A leucine on a helix of bacterial hemoglobin, the target here, lies where three side chains from two loops of a nanobody converge.

Target sequence: MLTERQISIVQSTWMQAAQQADAVAKLFYTRLFEIAPEVRPLFKGELEQQGRKLMAMLAVAVNGLPKLDQIVPAVQDLGRRHHEYGVEDEDYESVGEALLWTLEQGLGEAFTEEARDAWTLTYTTLADVMKAAAPSSAT

Starting nanobody: QVQLVESGGGLVRTGGSLRLSCAASGSDLKINIMKWYRQAPGLQREWIATIYLFGNVNYASSVEGRFTGSRENEETVYLYLNNLEPEDTAVYYCEVRDLLRGRDYWGQGTQVTVSS

A model of the two together, with the target as the first chain:
Amino acid sequence: MLTERQISIVQSTWMQAAQQADAVAKLFYTRLFEIAPEVRPLFKGELEQQGRKLMAMLAVAVNGLPKLDQIVPAVQDLGRRHHEYGVEDEDYESVGEALLWTLEQGLGEAFTEEARDAWTLTYTTLADVMKAAAPSSAT
Amino acid sequence: QVQLVESGGGLVRTGGSLRLSCAASGSDLKINIMKWYRQAPGLQREWIATIYLFGNVNYASSVEGRFTGSRENEETVYLYLNNLEPEDTAVYYCEVRDLLRGRDYWGQGTQVTVSS
């Protein structure tokens, strides 16, 4: 469970990243496709538009952290859609790794061990909700 | 072709100040980390500062408190050199790491000479 301090850290570091949203999205996809090239076919359309959607979804998720129960239905719907597109449970680990790496490159020493732990818990909490919402019979 | 141009070096007296700049140009070099190094005669190149994509700056202990790095935009960073001492005499270099391609580029350097 995220603490108030962890939520504060995630939200403050997100504010810095969001000011560079296009760069964050490009770094994220570049890293993701480097470490997990097999997921590239899952991304349809122009990456610039997909990047803006990613940043908007992250903004909603990060802003909703104080009242996570209020965003759970949206996160569950996102998880079902990703499963429909062919995203597997293992892909969420690669996504998390790419996200953390991107934040580190952008923030430098401001991405402290405490910030990394807070972001890791944030991401894994959201990813677990997404994975749990997907149909389990086919996995 | 990527090009890096450092400028702002020169001769200054002890206690003086200078502002160095590094301008990068080239296609798709907007997502980067920029670093400052210096090399005094007969010594190895010394890392001074790293200016991250979001503008946060890390400094070497030898210059912390006297030098200030800043990012003007994706292509240009500054290094403000304050309270200069003769030991700061060196060629100052800029390095750009293209984060999308994982490649590093170097400028030609700019000379800083601090006289007594």
């Amino acid at each position: 469970m995220l603490t108030e301090r962890q939520i504060s850290i995630v939200q403050s570091t997100w504010m810095q990243a969001a000011q560079q949203a296009d760069a964050v999205a490009k770094l994220f996809y570049t890293r993701l496709f480097e470490i997990a090239p097999e997921v590239r076919p899952l991304f349809k359309g122009e990456l610039e538009q997909q990047g803006r959607k990613l940043m908007a979804m992250l903004a909603v998720a990060v802003n909703g952290l104080p009242k996570l129960d209020q965003i759970v239905p949206a996160v569950q719907d996102l998880g079902r859609r990703h499963h429909e597109y062919g995203v597997e449970d293992e892909d969420y680990e690669s996504v998390g790794e790419a996200l953390l790496w991107t934040l580190e490159q952008g923030l430098g020493e401001a991405f402290t061990e405490e910030a990394r732990d807070a972001w890791t818990l944030t991401y894994t909490t959201l990813a677990d909700v997404m994975k749990a919402a997907a149909p389990s019979s086919a996995t | 072709q990527v090009q890096l141009v450092e400028s702002g070096g020169g001769l200054v007296r002890t206690g003086g100040s200078l502002r160095l700049s590094c301008a990068a140009s080239g296609s798709d070099l907007k997502i980067n980390i920029m670093k400052w190094y210096r090399q005094a005669p007969g010594l190895q190149r010394e890392w001074i500062a790293t200016i991250y994509l979001f503008g946060n700056v890390n400094y070497a202990s030898s210059v912390e408190g006297r030098f200030t790095g800043s990012r003007e935009n994706e292509e240009t960073v500054y290094l403000y050199l304050n309270n200069l001492e003769p030991e700061d005499t060196a060629v100052y270099y800029c390095e750009v790491r293209d984060l999308l391609r994982g490649r590093d580029y170097w400028g030609q350097g700019t000379q800083v000479t601090v006289s007594s």

All structures and outcomes are computed rather than measured, with shifts in binding reflecting how a model judges each interface. Numbering is sequential along each chain and follows no antibody scheme.

That leucine, target Leu27, meets the binder's Ile31 in CDR1 and its Leu99 and Leu100 in CDR3. The binder's CDR2 lies along target Gly106 to Glu109. Each candidate changes the current lead, initially the starting nanobody.

## Candidate 1

How would binding shift if the binder took on Phe54→Val in CDR2?

Prediction: It would likely weaken. Phe54 nestles among target Gln16, Ala17, Gln20, Val24, Gly106 and Leu107, with a backbone-to-backbone hydrogen bond to Gly106. The model cannot place the variant reliably, perhaps because short, branched valine leaves this pocket underfilled.

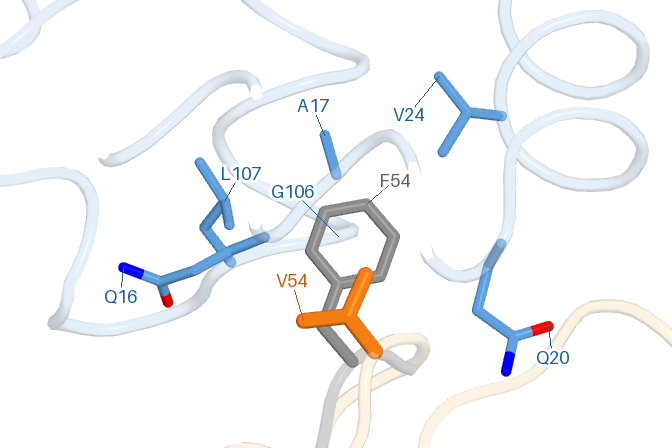
Phe54→Val, with the old side chain gray, the new one orange, and target residues including Gln20, Val24 and Leu107 blue. In every panel, a dashed line is a polar contact in that particular model; the discussion ignores those that don't recur across predictions.

## Candidate 2

Gain, loss or no change from Ile31→Val and Met34→Phe in CDR1, with Arg103→Glu in CDR3?

Prediction: Essentially no change, so the current lead stays. Val31 keeps target Ala23 and Leu27 but loses Lys26, while positions 34 and 103 make no lasting contact before or after. Elsewhere, new packing by binder Tyr52 and Leu53 may offset Asn56 letting go of target Leu107.

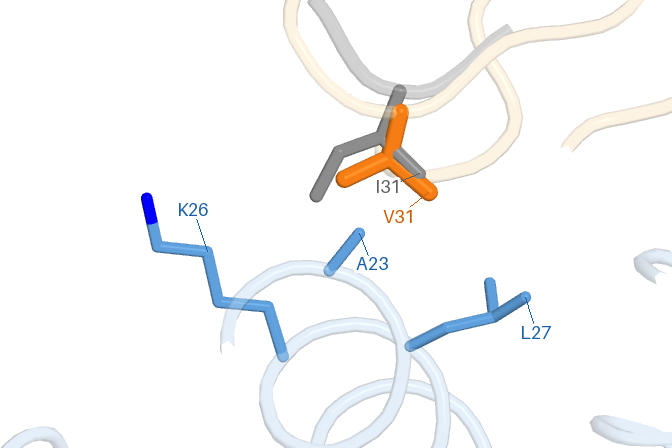
Ile31→Val beside target Ala23, Lys26 and Leu27.

## Candidate 3

Only variants that improve binding fit the budget. Does Leu53→His with Asn58→Arg, both in CDR2, qualify?

Prediction: It doesn't; computed binding falls sharply. Leu53 only grazes the target, and Asn58 rests on target Glu109. Arginine could in principle pair with that glutamate, yet no convincing complex forms, and the contacts do not reveal why.

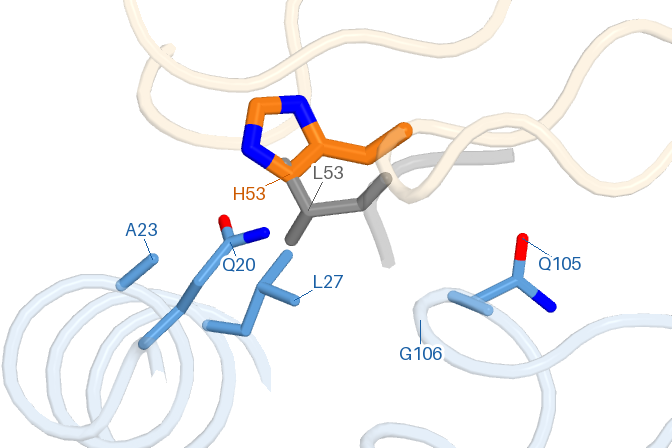
Leu53→His near target Ala23, Leu27, Gln105 and Gly106.

## Candidate 4

Is a variant with Phe54→Asn, Asn56→Gln and Leu100→Tyr worse at binding than the current lead?

Prediction: Yes, it is expected to be worse, and its placement is uncertain. Polar asparagine may suit the pocket around Phe54 poorly. However, Asn56's hydrogen bond to the target Leu107 backbone is also at stake, as is Leu100's packing against target Lys26, Leu27 and Thr30.

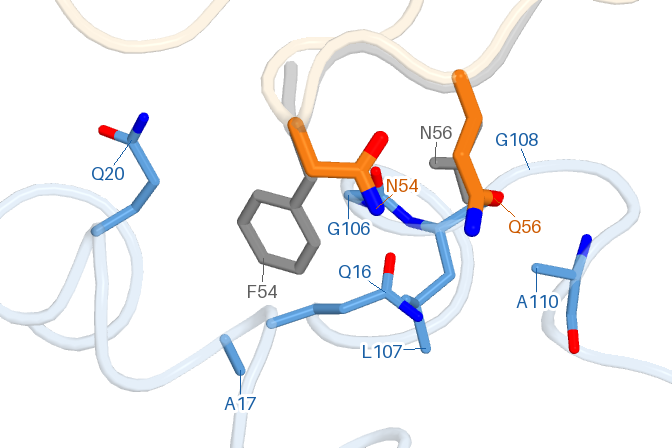
Phe54→Asn and Asn56→Gln, overlaid on the earlier design's pose, near target Gln16, Gly106 and Leu107.

## Candidate 5

How would binding respond to Phe54→Tyr alone?

Prediction: It would probably weaken greatly. Tyrosine adds just a hydroxyl, but the model no longer settles on a binding arrangement. Near target Val24 and Leu107, that hydroxyl may lack either room or a hydrogen-bond partner.

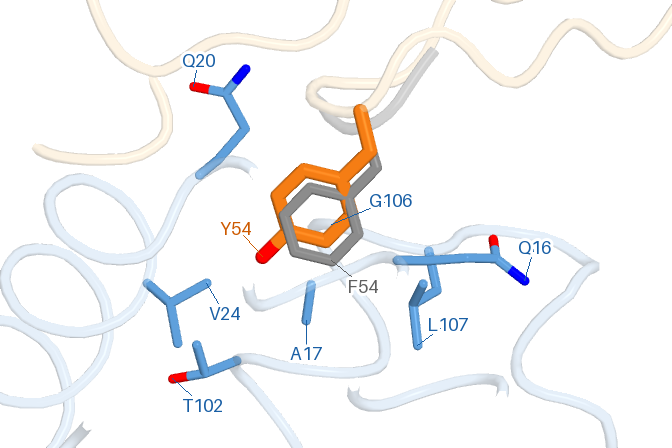
Phe54→Tyr among target Ala17, Val24, Thr102 and Leu107.

## Candidate 6

Gain, loss or no change from Ile31→Tyr, Asn56→Ser and Leu99→Tyr, one in each CDR?

Prediction: A large loss, with no dependable docking. Ile31 and Leu99 both lean on target Leu27, where two bulky rings may crowd each other. Serine may also fall short of the backbone that Asn56 reaches, so no single change can be blamed.

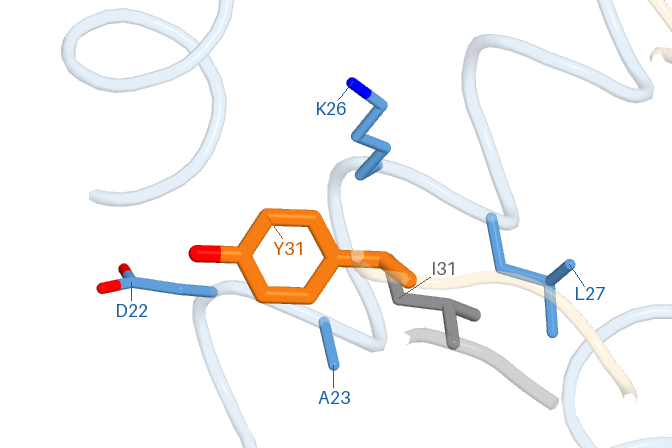
Ile31→Tyr beside target Asp22, Ala23, Lys26 and Leu27.

## Candidate 7

If only improved binders earn a place, does Leu99→Asn with Leu100→Ile in CDR3 earn one?

Prediction: No; modelled binding drops steeply and the complex is unresolved. Both leucines cover target Leu27. Making one polar and moving the other's branch point nearer the backbone plausibly disrupts this hydrophobic cluster.

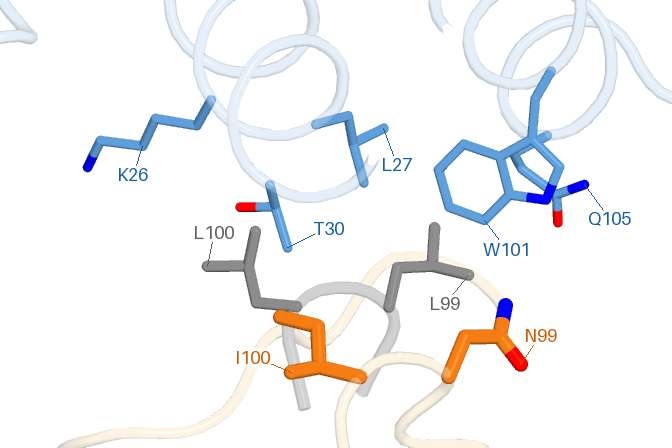
Leu99→Asn and Leu100→Ile, overlaid on the earlier design's pose, near target Lys26, Leu27 and Thr30.

## Candidate 8

Does the Ile31→Ala variant bind worse than the current lead?

Prediction: No, it is expected to bind better, and it becomes the current lead. Ala31 retains target Leu27 while giving up Ala23 and Lys26. Binder Leu53 now meets target Ala23, and binder Tyr52 replaces Asn56 in packing against target Leu107. The smaller side chain may let CDR2 settle more favorably.

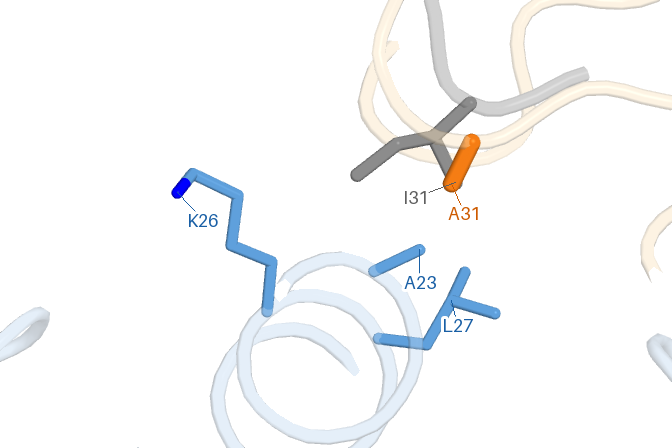
Ile31→Ala facing target Ala23, Lys26 and Leu27.

## Candidate 9

What would Ile33→Asn in CDR1, together with Asn56→Arg and Leu100→Val, do to binding?

Prediction: It would likely weaken severely, leaving no trustworthy pose. In the current lead, Ile33 skims target Gln105, Asn56 hydrogen-bonds to target Gln16 and the Leu107 backbone, and Leu100 covers target Lys26 and Leu27. Arginine may be too long for its role, or valine too short.

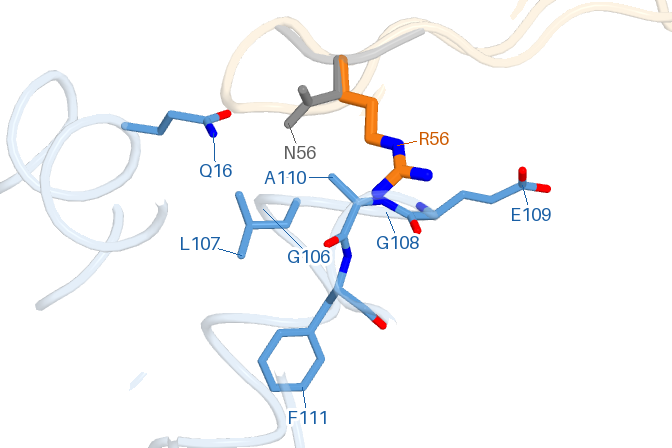
Asn56→Arg, overlaid on the earlier design's pose, near target Gln16, Leu107 and Glu109.

## Candidate 10

Gain, loss or no change from Phe54→Met?

Prediction: A large loss, and the binder's position becomes uncertain. Methionine is hydrophobic but slimmer and more flexible than phenylalanine. With the present neighbors, it apparently cannot replace the ring's packing between target Ala17, Val24 and Leu107.

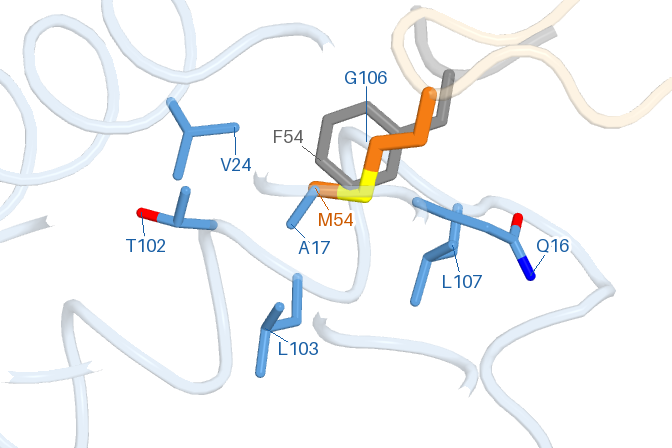
Phe54→Met among target Ala17, Val24, Leu103 and Leu107.

## Candidate 11

On a budget reserved for better binders, do Lys30→Arg and Ile33→Arg in CDR1, plus Phe54→Tyr, qualify?

Prediction: They don't; computed binding is far weaker, with no clear docking. Lys30 only brushes target Ala23 and Lys26, as Ile33 does target Gln105. Tyr54 already fares badly alone and could account for the result, leaving the arginines' effect unknown.

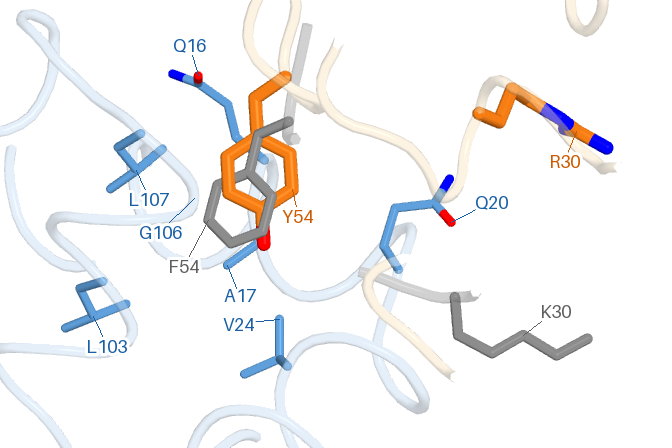
Phe54→Tyr and Lys30→Arg, with target Gln16, Gln20, Val24 and Leu107.

## Candidate 12

Is a variant carrying Lys30→Ser, Leu53→Tyr and Phe54→Met worse than the current lead?

Prediction: No, its modelled binding is far better, and all three changes carry forward. Leu53 rests only on target Ala23, whereas Tyr53 also reaches target Val24, Leu27, Gln105 and Gly106 and hydrogen-bonds to the Thr102 backbone. Met54 keeps phenylalanine's contacts except target Val24. Ser30 stays peripheral, and binder Asp28 gains a salt bridge to target Lys26. Binder Tyr52 trades target Leu107 for Gln105 and Gly106, while binder Asn56 loses its backbone hydrogen bond.

Since Met54 alone is unfavorable, its companions evidently matter. Tyr53 may compensate by bridging two helices, although no candidate isolates it.

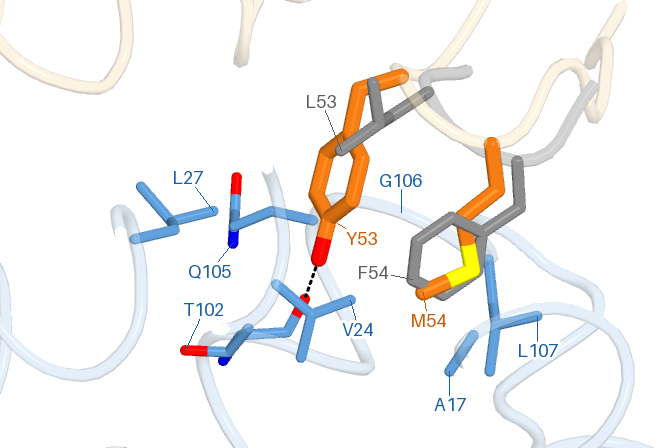
Leu53→Tyr and Phe54→Met among target Val24, Leu27, Thr102 and Gly106.

## Candidate 13

How would binding shift with Tyr52→Phe in CDR2?

Prediction: It would probably weaken greatly. Tyr52 lies against target Gln105, Gly106 and Gly108, and without its hydroxyl the model finds no reliable fit. That group has no modelled hydrogen bond to the target, so the contacts leave the loss unexplained.

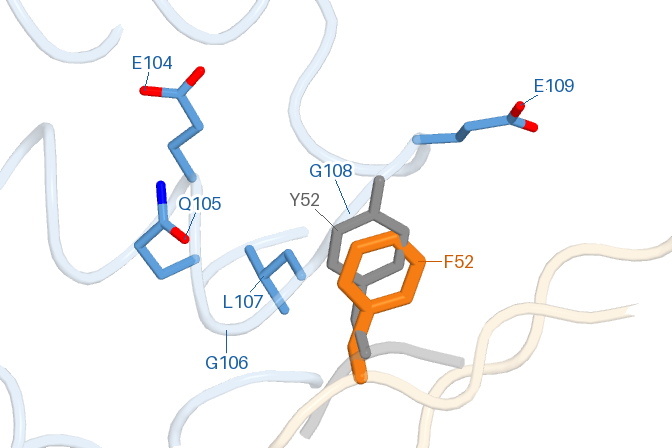
Tyr52→Phe alongside target Gln105, Gly106 and Gly108.

## Candidate 14

Gain, loss or no change from Asn58→Ser?

Prediction: No appreciable change, and the current lead keeps Asn58. Serine touches target Glu109 as asparagine does, suggesting that either small polar side chain suits this loop.

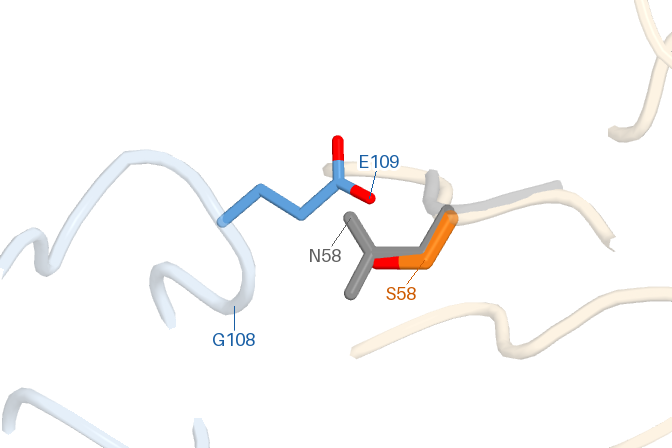
Asn58→Ser beside target Gly108 and Glu109.

## Candidate 15

With funds only for improved binding, does Ser30→Gly with Leu100→Arg make the cut?

Prediction: It doesn't; expected binding falls a long way, and no firm pose emerges. Ser30 makes only glancing contact, but Leu100 sits on target Lys26 and Leu27. Arginine there may repel the lysine, while glycine may loosen CDR1.

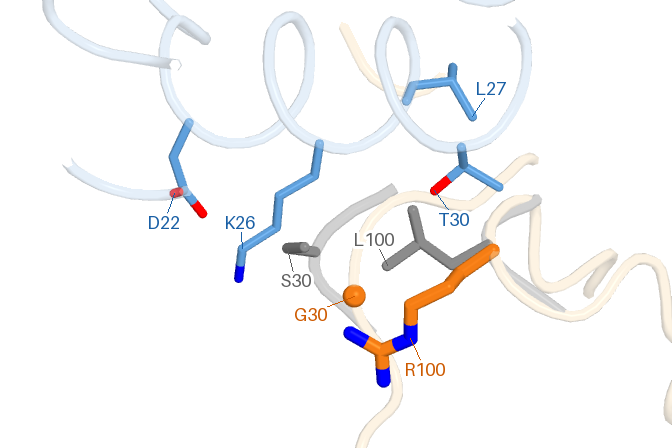
Leu100→Arg and Ser30→Gly, overlaid on the earlier design's pose, near target Asp22, Lys26, Leu27 and Thr30.

## Candidate 16

Is the Tyr52→Val variant worse at binding than the current lead?

Prediction: Yes, far worse in the model. Valine keeps target Gly106 but loses Gln105 and Gly108. Glycines leave backbone exposed, and a broad ring probably covers it better, though the phenylalanine result shows that a ring alone is insufficient.

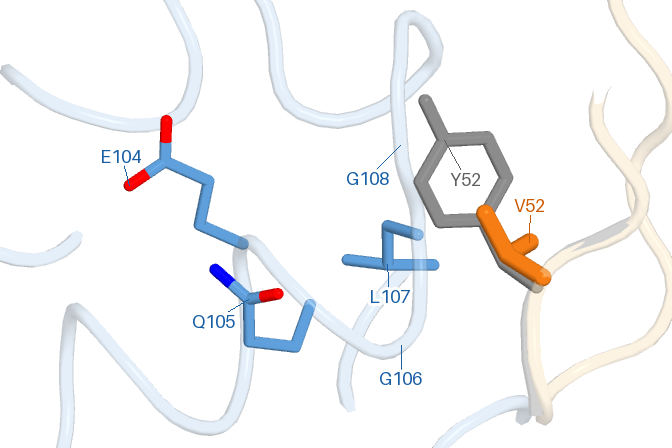
Tyr52→Val alongside target Gln105, Gly106 and Gly108.

## Candidate 17

How would binding move if CDR1 took on Asp28→Met?

Prediction: It would likely weaken sharply, with the docking left in doubt. Neutral methionine cannot keep Asp28's salt bridge to target Lys26, which may help steady this particular design.

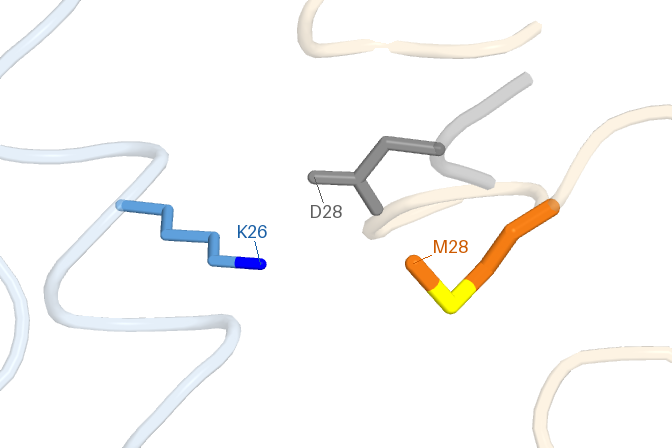
Asp28→Met near target Lys26.

## Candidate 18

Gain, loss or no change from Ala31→Val with Ile33→Thr in CDR1?

Prediction: Gain, and both changes are kept. Val31 adds target Ala23 to its Leu27 contact, while Thr33 only skims target Gln105, where Ile33 packs. Three other contacts disappear: Asp28's salt bridge, Tyr52's packing on target Gln105 and Met54's backbone hydrogen bond. A snugger CDR1 may outweigh these losses, but neither change can take sole credit. The salt bridge is evidently dispensable here, so it may not fully explain the Asp28→Met result.

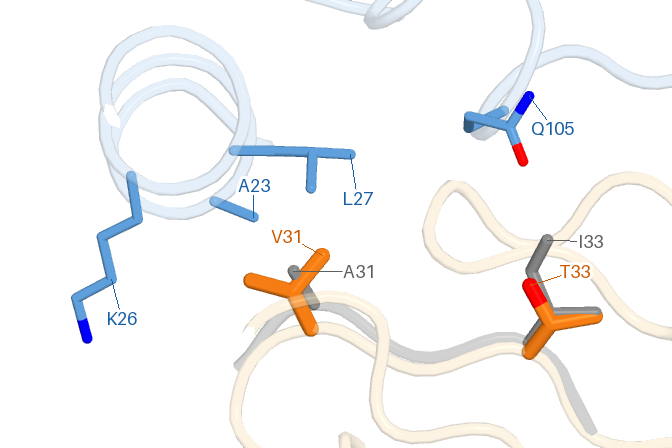
Ala31→Val and Ile33→Thr near target Ala23, Lys26, Leu27 and Gln105.

## What this target wants

Candidate 18 is the best design overall, predicted to bind far better than the start. It carries Lys30→Ser, Ile31→Val, Ile33→Thr, Leu53→Tyr and Phe54→Met.

Final sequence: QVQLVESGGGLVRTGGSLRLSCAASGSDLSVNTMKWYRQAPGLQREWIATIYYMGNVNYASSVEGRFTGSRENEETVYLYLNNLEPEDTAVYYCEVRDLLRGRDYWGQGTQVTVSS

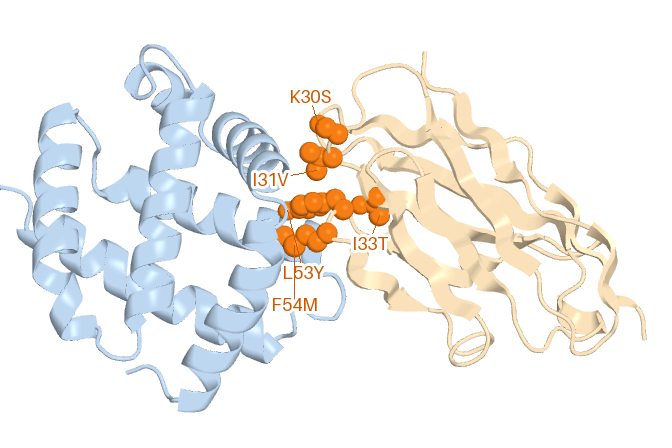
The final complex, with the target pale blue, the binder pale orange and side chains that differ from the start as orange spheres.

The predictions favor an interface carried by CDR2: Tyr52 over target Gly106 and Gly108, Tyr53 spanning the helices and bonding to the target Thr102 backbone, and a large hydrophobic residue at 54. Phenylalanine serves there beside Leu53, while methionine succeeds only alongside Tyr53 and Ser30. Compact polar residues suit the edge, with Asn56 at target Gln16 and asparagine or serine at 58 against target Glu109.

Around target Leu27, the predictions favor alanine or valine at binder position 31, depending on its neighbors, and keeping leucines at 99 and 100. They disfavor phenylalanine or valine at 52, valine or tyrosine at 54, and methionine at 28. Bulky, polar or charged replacements at 31, 99 and 100 also look best avoided, though that evidence comes only from combined changes.